Ranking minibinder variants against a Chloroflexota UPF0235 protein

The target is the UPF0235 protein E3J93_05875 from Chloroflexota.

Target sequence: MNTGMVIEKIKIWVQVHPNARRNEVQGEKDGIWQLKIAAPPVRGRANQELINFLSDVLQVSKSNLAIEKGLSRRRKLIDIRGLAQEQVKARFNDIIRQQL

Starting binder sequence: HLTKEEKIQRAFERLEEKRDVFRRLIRRKLPDISEEELDRVEEKMFEAIKEQHRDNYEEIAEVETDEEYDEIIDDMIDQMLDSPDFLREYFLQ

Co-folded model of the target and the binder:
Amino acid sequence: MNTGMVIEKIKIWVQVHPNARRNEVQGEKDGIWQLKIAAPPVRGRANQELINFLSDVLQVSKSNLAIEKGLSRRRKLIDIRGLAQEQVKARFNDIIRQQL
Amino acid sequence: HLTKEEKIQRAFERLEEKRDVFRRLIRRKLPDISEEELDRVEEKMFEAIKEQHRDNYEEIAEVETDEEYDEIIDDMIDQMLDSPDFLREYFLQ
């Protein structure tokens, strides 16, 4: 019996482009999602804005998101709880269409 | 074998070795920058990198090679130098 206790846990690779004028999902290249982040790459601001942006786009709480690898790098491995891979892709593709 | 403090200190030493390259890269992005302004940008960017290493020490503690240190430092520098407007607004003001 499913009681809602099973939570999907997935990981995605993103490439962050900081200093952008606005947050954007640009697309996927070689299995890595390309994201523009509207924050400077200092004092953890780009990382915090990345989590804020992903929470908004993916409609999950920030506590269900974590940067597993790449805290200081542009290429980051993101842990996501509460969504399956296909849901993440669908939501990124929806936001890409909305940005046009 | 190295403690986290020793790995952080090693990262700071690697960063210091890049000072001349760093100054050349800043001047390339801001060709009209004065020597005084260049000194300020360099100092503030180094402090920002050092602060980030302290905040992300577990990532630094997992670094095993000088090449990995260099990759992290180079990536941080590239992120900061991506926009001349950011450099002026964040470090010169």

All structures and outcomes here are computed predictions, and none has been tested by experiment.

Round 1 puts N56D/D75A into the starting binder, and predicted affinity decreases sharply. Originally, the binder's loop residue Asn56 rests against target Leu71 and hydrogen-bonds to Ser72. Binder Asp75, in helix 4, lies against target Arg73 and Arg74, holding the latter by a salt bridge and a hydrogen bond to its backbone. The variant cannot be placed reliably on the target. Alanine lacks the carboxylate for those bonds, and aspartate lacks asparagine's hydrogen-bond donor, so either mutation could be responsible.

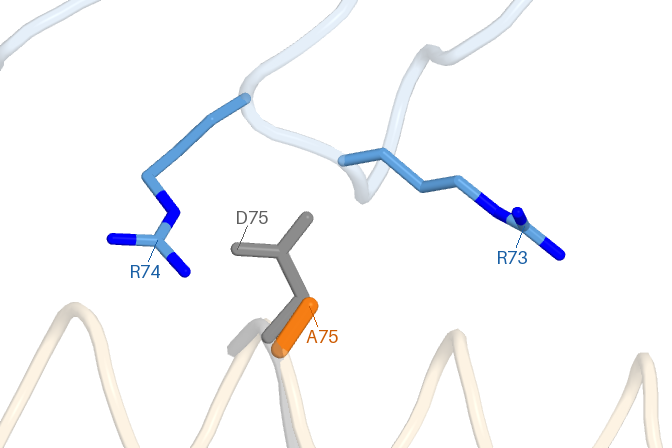
D75A overlaid on the earlier design's pose, with the old side chain in gray, the new one in orange, and target Arg73 and Arg74 in blue. The close-ups each come from a single predicted structure, whose polar contacts are dashed; the text counts only contacts that most of the models share.

In round 2, N56G/E71S is computed to be unfavorable. Glycine removes the side chain that meets target Leu71 and Ser72, while serine removes the charge with which binder Glu71, in helix 4, pairs with target Arg73. The modelled binding mode becomes uncertain, plausibly from both losses, and the starting design remains the running best.

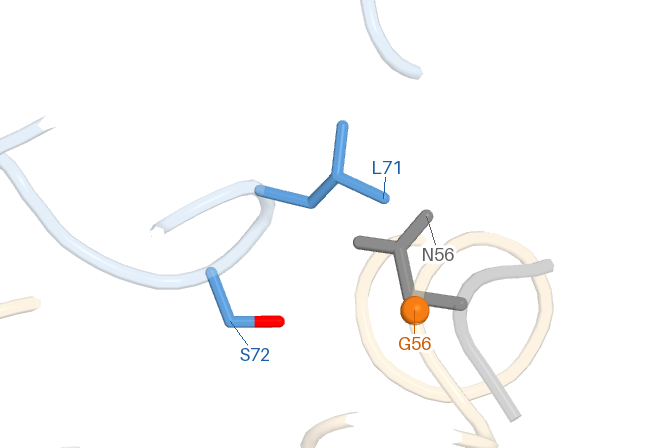
N56G beside target Leu71 and Ser72.

Round 3 tests E58R alone, and predicted affinity increases. Glu58, in the binder's helix 3, has no lasting contact with the target, whereas arginine just reaches target Ile67, Glu68 and Leu71. A long, positive side chain probably suits the neighborhood of target Glu68 better than another acid does. E58R is carried forward in the running best.

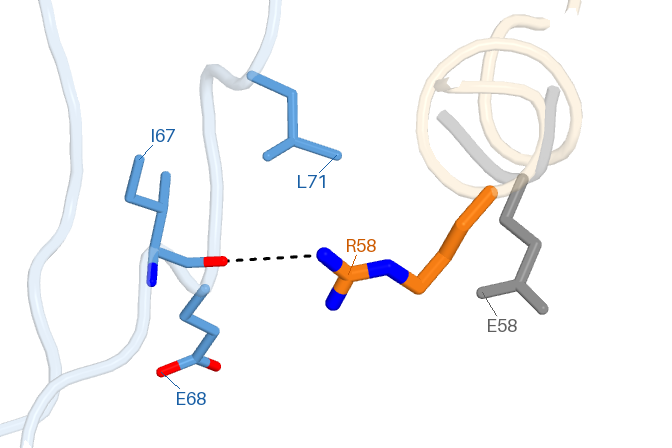
E58R with target Ile67, Glu68 and Leu71.

N56D/D75E, in round 4, is predicted to be strongly deleterious. No dependable complex emerges to show what becomes of the binder's contacts from Asn56 to target Ser72 and from Asp75 to target Arg74. Glutamate keeps the charge at position 75, but its extra methylene may misplace the carboxylate. Since N56D also appears in round 1, it could equally account for both results.

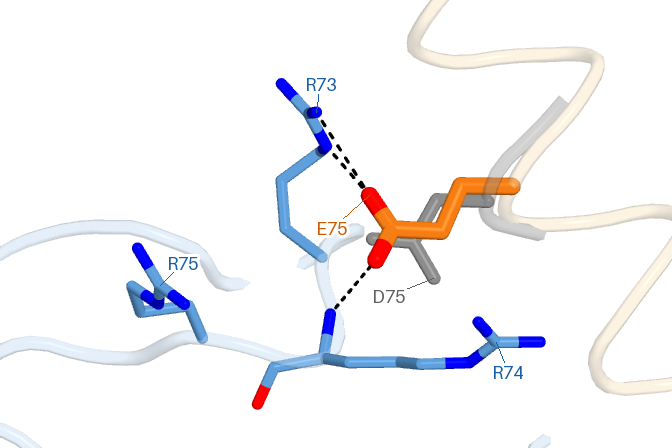
D75E near target Arg73, Arg74 and Arg75.

Round 5 introduces D75L/Q79H, and the variant is expected to be a much weaker binder. Gln79, in the binder's helix 4, sits against target Pro18, Pro41 and Arg74 and hydrogen-bonds to the backbone of Ser72. Histidine's rigid ring may not reproduce that reach, and leucine cannot replace binder Asp75 in its salt bridge to target Arg74. The variant's placement is too uncertain to check either idea.

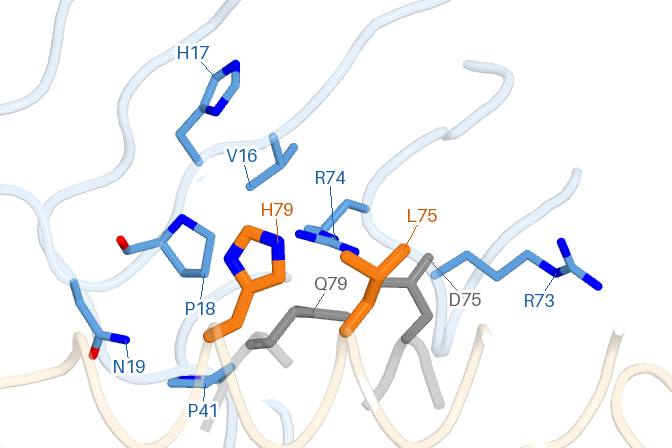
Q79H and D75L overlaid on the earlier design's pose, with target residues including Pro18, Pro41, Arg73 and Arg74.

With M76S/S83N in round 6, predicted affinity decreases steeply. In the running best, Met76 of helix 4 leans on target Ser72, and the binder's loop residue Ser83 meets target Asn19. Shortening the methionine may leave a gap, and enlarging the serine may crowd its neighbor, although the new contacts cannot be modelled with confidence.

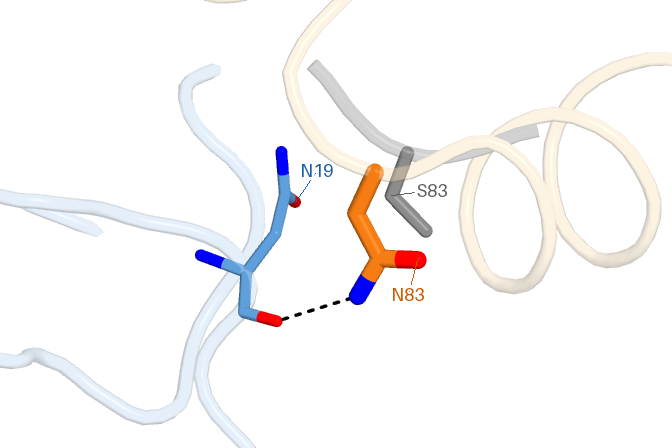
S83N next to target Asn19.

Round 7 brings F22I/L81V, which is computed to be highly favorable. Neither binder position, 22 in helix 1 or 81 in helix 4, makes steady contact with the target before or after, so contacts do not explain the gain. The smaller hydrophobic side chains might let the binder's helices settle together differently. Both mutations join the running best, with their separate contributions unknown.

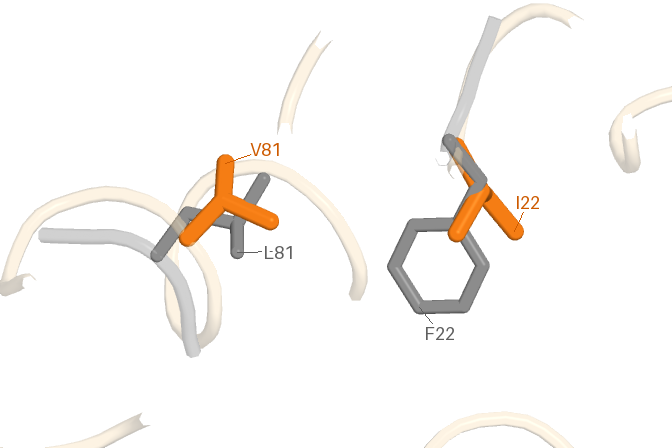
F22I and L81V, with no target residue close enough to be drawn.

In round 8, K29A/Y57E is predicted to be beneficial. These binder positions, in helices 1 and 3, also lack persistent target contacts with either the old or the new side chains. Elsewhere, however, binder Asp82 gains a salt bridge to target Arg74. The effect may be indirect, and a more negative binder may also suit this arginine-rich site. The running best now carries F22I/K29A/Y57E/E58R/L81V.

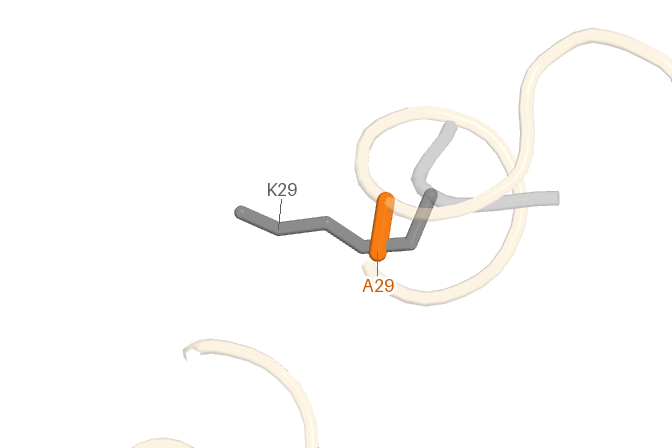
K29A, with no target residue near enough to appear.

Round 9 applies I72L/Q79M to helix 4, and predicted affinity decreases greatly. Binder Leu72 sits more firmly against target Ser72 and Arg73 than isoleucine does, and binder Gln52 also settles against Ser72. Binder Met79 still meets target Pro18, Pro41 and Arg74 and adds Arg73, but loses the hydrogen bond to the Ser72 backbone. Binder Arg58 also gives up its hold on target Ile67 and Leu71, and binder Glu71 its salt bridge to Arg73. The added packing apparently cannot repay the lost polar bonds.

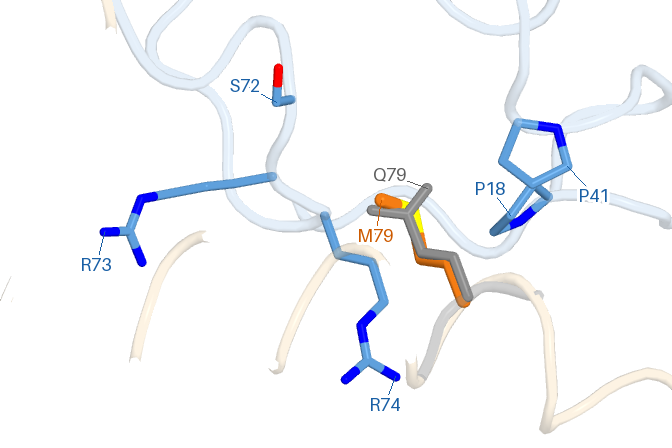
Q79M among target Pro18, Pro41, Ser72, Arg73 and Arg74.

The single mutation of round 10, E59L, is computed to be very unfavorable. Glu59, in the binder's helix 3, lies against target Leu71 and Ser72, hydrogen-bonding to the backbone of both and to the serine side chain. Leucine is similar in size but has no side-chain acceptors, and the variant finds no well-defined position on the target. This suggests that the carboxylate is an important anchor on this loop.

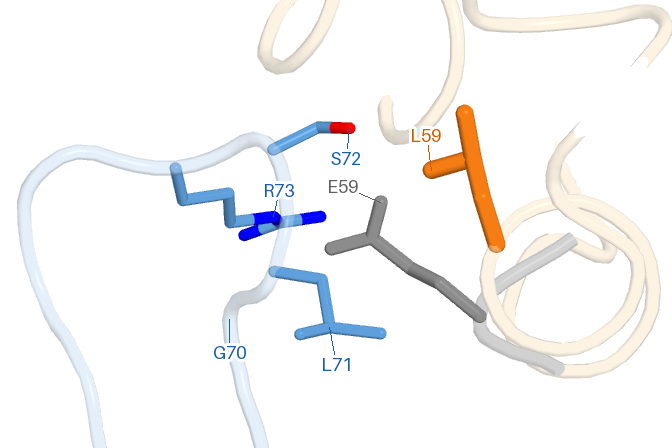
E59L alongside target Gly70, Leu71, Ser72 and Arg73.

Round 11 changes helix 2 with A48L/E51Q, and the pair is predicted to be neutral. Binder Ala48 and Glu51 only graze target Val42 and Arg43, respectively. The new leucine presses against both, and the new glutamine against Arg43. Binder Gln52 adds contact with target Val42 and a hydrogen bond to the Arg43 backbone, but binder Tyr90 loses its contact with target Pro40 and its hydrogen bond to Arg45. Gains and losses seem to cancel, and the running best is unchanged.

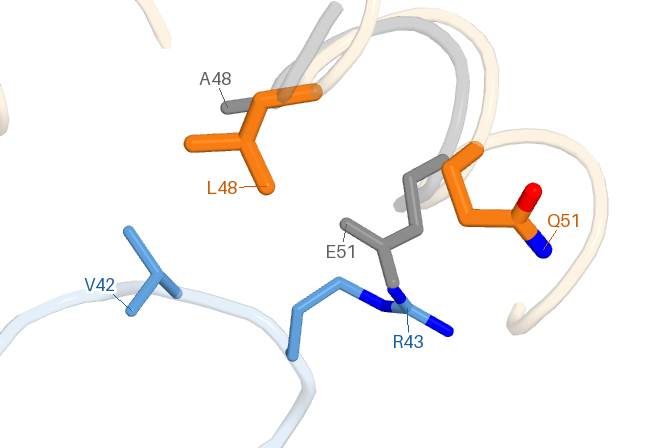
A48L and E51Q facing target Val42 and Arg43.

Q52Y/R58F, in round 12, is expected to give a far weaker binder. In the running best, Arg58 hydrogen-bonds to the backbone of target Ile67 and Glu68 and rests on Leu71, while binder Gln52, in helix 2, brushes target Pro41, Val42, Arg43 and Ser72. Phenylalanine cannot make arginine's bonds to the strand, and tyrosine may be too bulky for its site. Both explanations are tentative, since the modelled complex is unreliable.

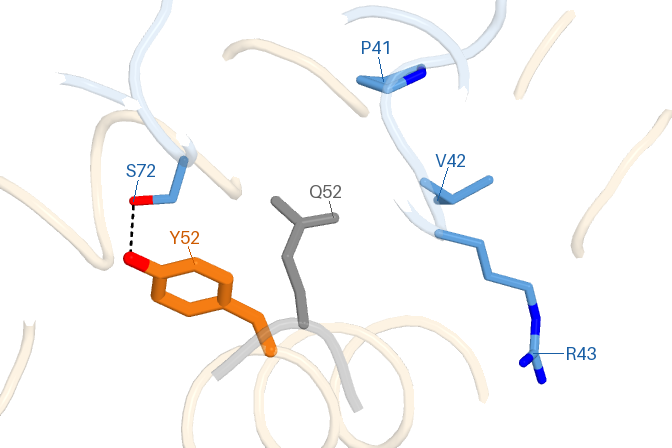
Q52Y with target Pro41, Val42, Arg43 and Ser72.

For D78P/F86L in round 13, there is a large decrease in predicted affinity. Binder Asp78 normally forms a salt bridge with target Arg74, and binder Phe86, in helix 5, covers target Asn19, Pro40, Pro41 and Val42. Proline removes the charge and may distort helix 4, while leucine lacks the flat aromatic face that suits proline rings. No clear binding mode is found, and the two effects cannot be separated.

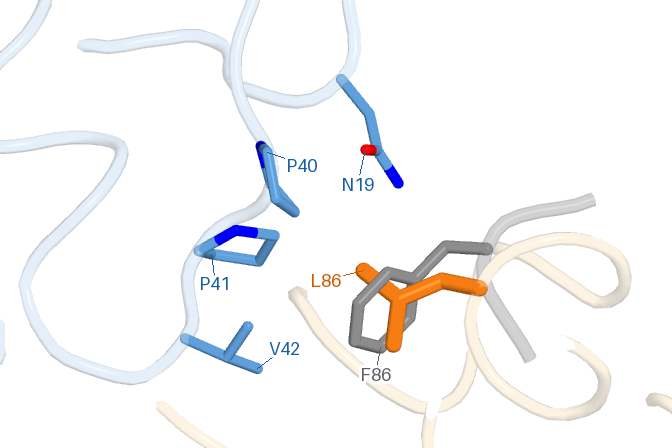
F86L opposite target Asn19, Pro40, Pro41 and Val42.

Round 14 combines R58V/D75N, which is predicted to be highly deleterious. Valine cannot supply the hydrogen bonds that binder Arg58 makes to target Ile67 and Glu68. Asparagine retains the shape of binder Asp75 but not the charge that pairs with target Arg74. The variant's position on the target is again unresolved, and both losses may matter.

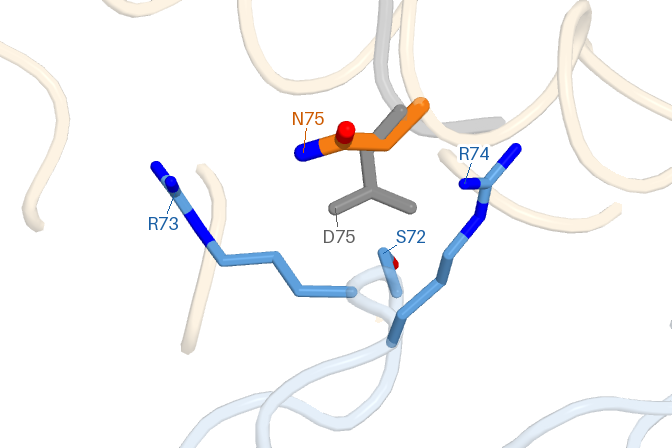
D75N near target Ser72, Arg73 and Arg74.

In round 15, Q52H is computed to be strongly unfavorable. Where binder Gln52 touches several target residues lightly, histidine settles against target Ser72 and hydrogen-bonds to it. Meanwhile, binder Asn56 loses its own bond to that serine, and binder Arg58 loses its bond to the backbone of target Glu68. The ring seems to displace a better arrangement, a reminder to weigh any new hydrogen bond against those it disrupts.

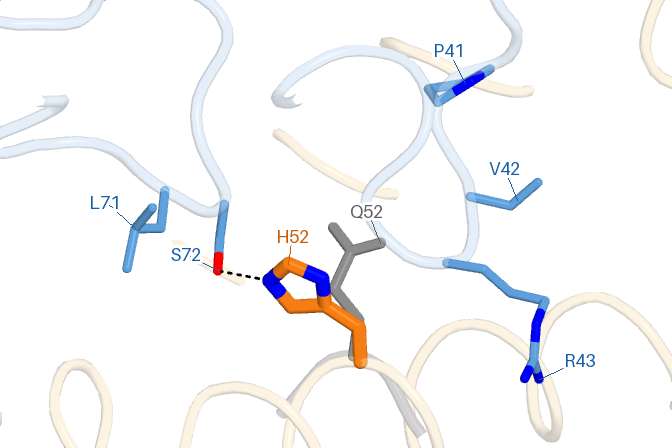
Q52H with target Pro41, Val42, Arg43, Leu71 and Ser72.

Round 16 tries M80H/F86H, and predicted affinity decreases. Met80, in the binder's helix 4, skims target Pro41 and Val42, whereas histidine engages Pro41 alone, more closely. Binder His86 keeps phenylalanine's contacts with target Asn19 and Pro41 but lets go of Pro40 and Val42. These polar rings probably cover the largely nonpolar patch less well.

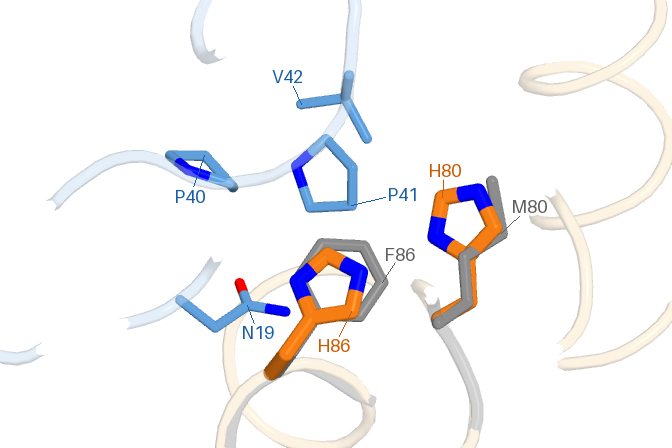
F86H and M80H beside target Asn19, Pro40, Pro41 and Val42.

With N56M, round 17 yields what is expected to be a much weaker binder. Methionine only brushes target Ser72, giving up asparagine's hydrogen bond to it and the packing against target Leu71. Binder Tyr90 also loses its bond to target Arg45. This mutation isolates position 56 and, consistent with the aspartate and glycine variants, suggests a preference for a short, neutral amide.

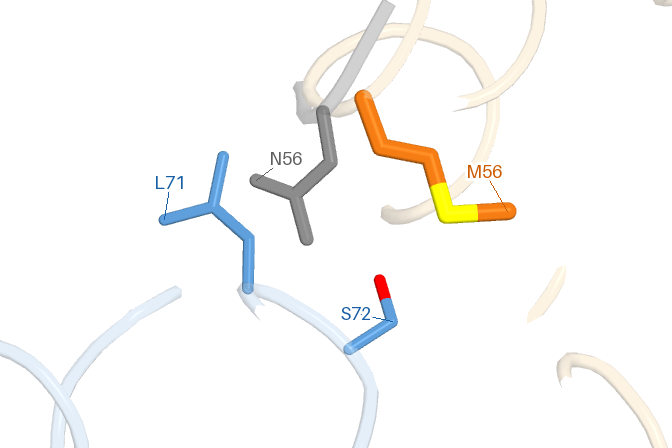
N56M next to target Leu71 and Ser72.

Round 18 makes Q79N, which is predicted to be severely deleterious. Binder Asn79 still contacts target Pro18, Pro41 and Arg74, but trades the hydrogen bond to the Ser72 backbone for bonds to Asn19 and Arg74. Binder Asp78 gains a backbone hydrogen bond with target Arg74, yet binder Asp75 loses its salt bridge there, and binder Arg58 loses its hold on target Glu68 and Leu71. An amide shorter by one methylene appears to shift the surrounding interface.

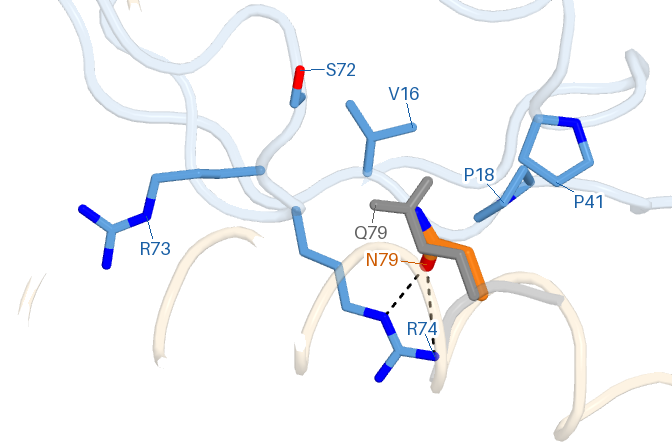
Q79N among target Val16, Pro18, Pro41, Ser72, Arg73 and Arg74.

The best design overall is the one from round 8, F22I/K29A/Y57E/E58R/L81V. Its interface is modelled with confidence, and it is expected to be a far stronger binder than the start.

Final sequence: HLTKEEKIQRAFERLEEKRDVIRRLIRRALPDISEEELDRVEEKMFEAIKEQHRDNEREIAEVETDEEYDEIIDDMIDQMVDSPDFLREYFLQ

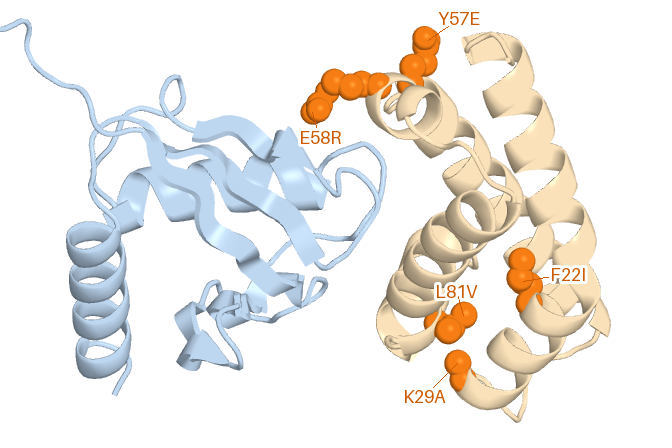
The whole final complex, with the target in pale blue, the binder in pale orange, and side chains that differ from the start as orange spheres.

The predictions favor a binder that surrounds the target's Leu71 to Arg74 loop with well-placed polar groups. Single mutations give the clearest evidence: binder position 56 prefers asparagine for target Ser72, position 59 a glutamate for Leu71 and Ser72, and position 79 a glutamine long enough to reach the Ser72 backbone. At binder position 58, arginine is favored over glutamate beside the target's Ile67 and Glu68 strand.

Paired mutations and modelled contacts point, less directly, to acids at binder positions 71, 75, 78 and 82 facing target Arg73 and Arg74, and to the binder's aromatic Phe86 and Tyr90 over the target's Pro40 to Val42 patch. They also support keeping binder Met76 and Ser83 against target Ser72 and Asn19, and retaining F22I/L81V and K29A/Y57E, which make no steady target contact themselves. The predictions argue against rings at binder position 52, hydrophobic replacements for the polar anchors, and extra contacts that come at the expense of existing hydrogen bonds and salt bridges.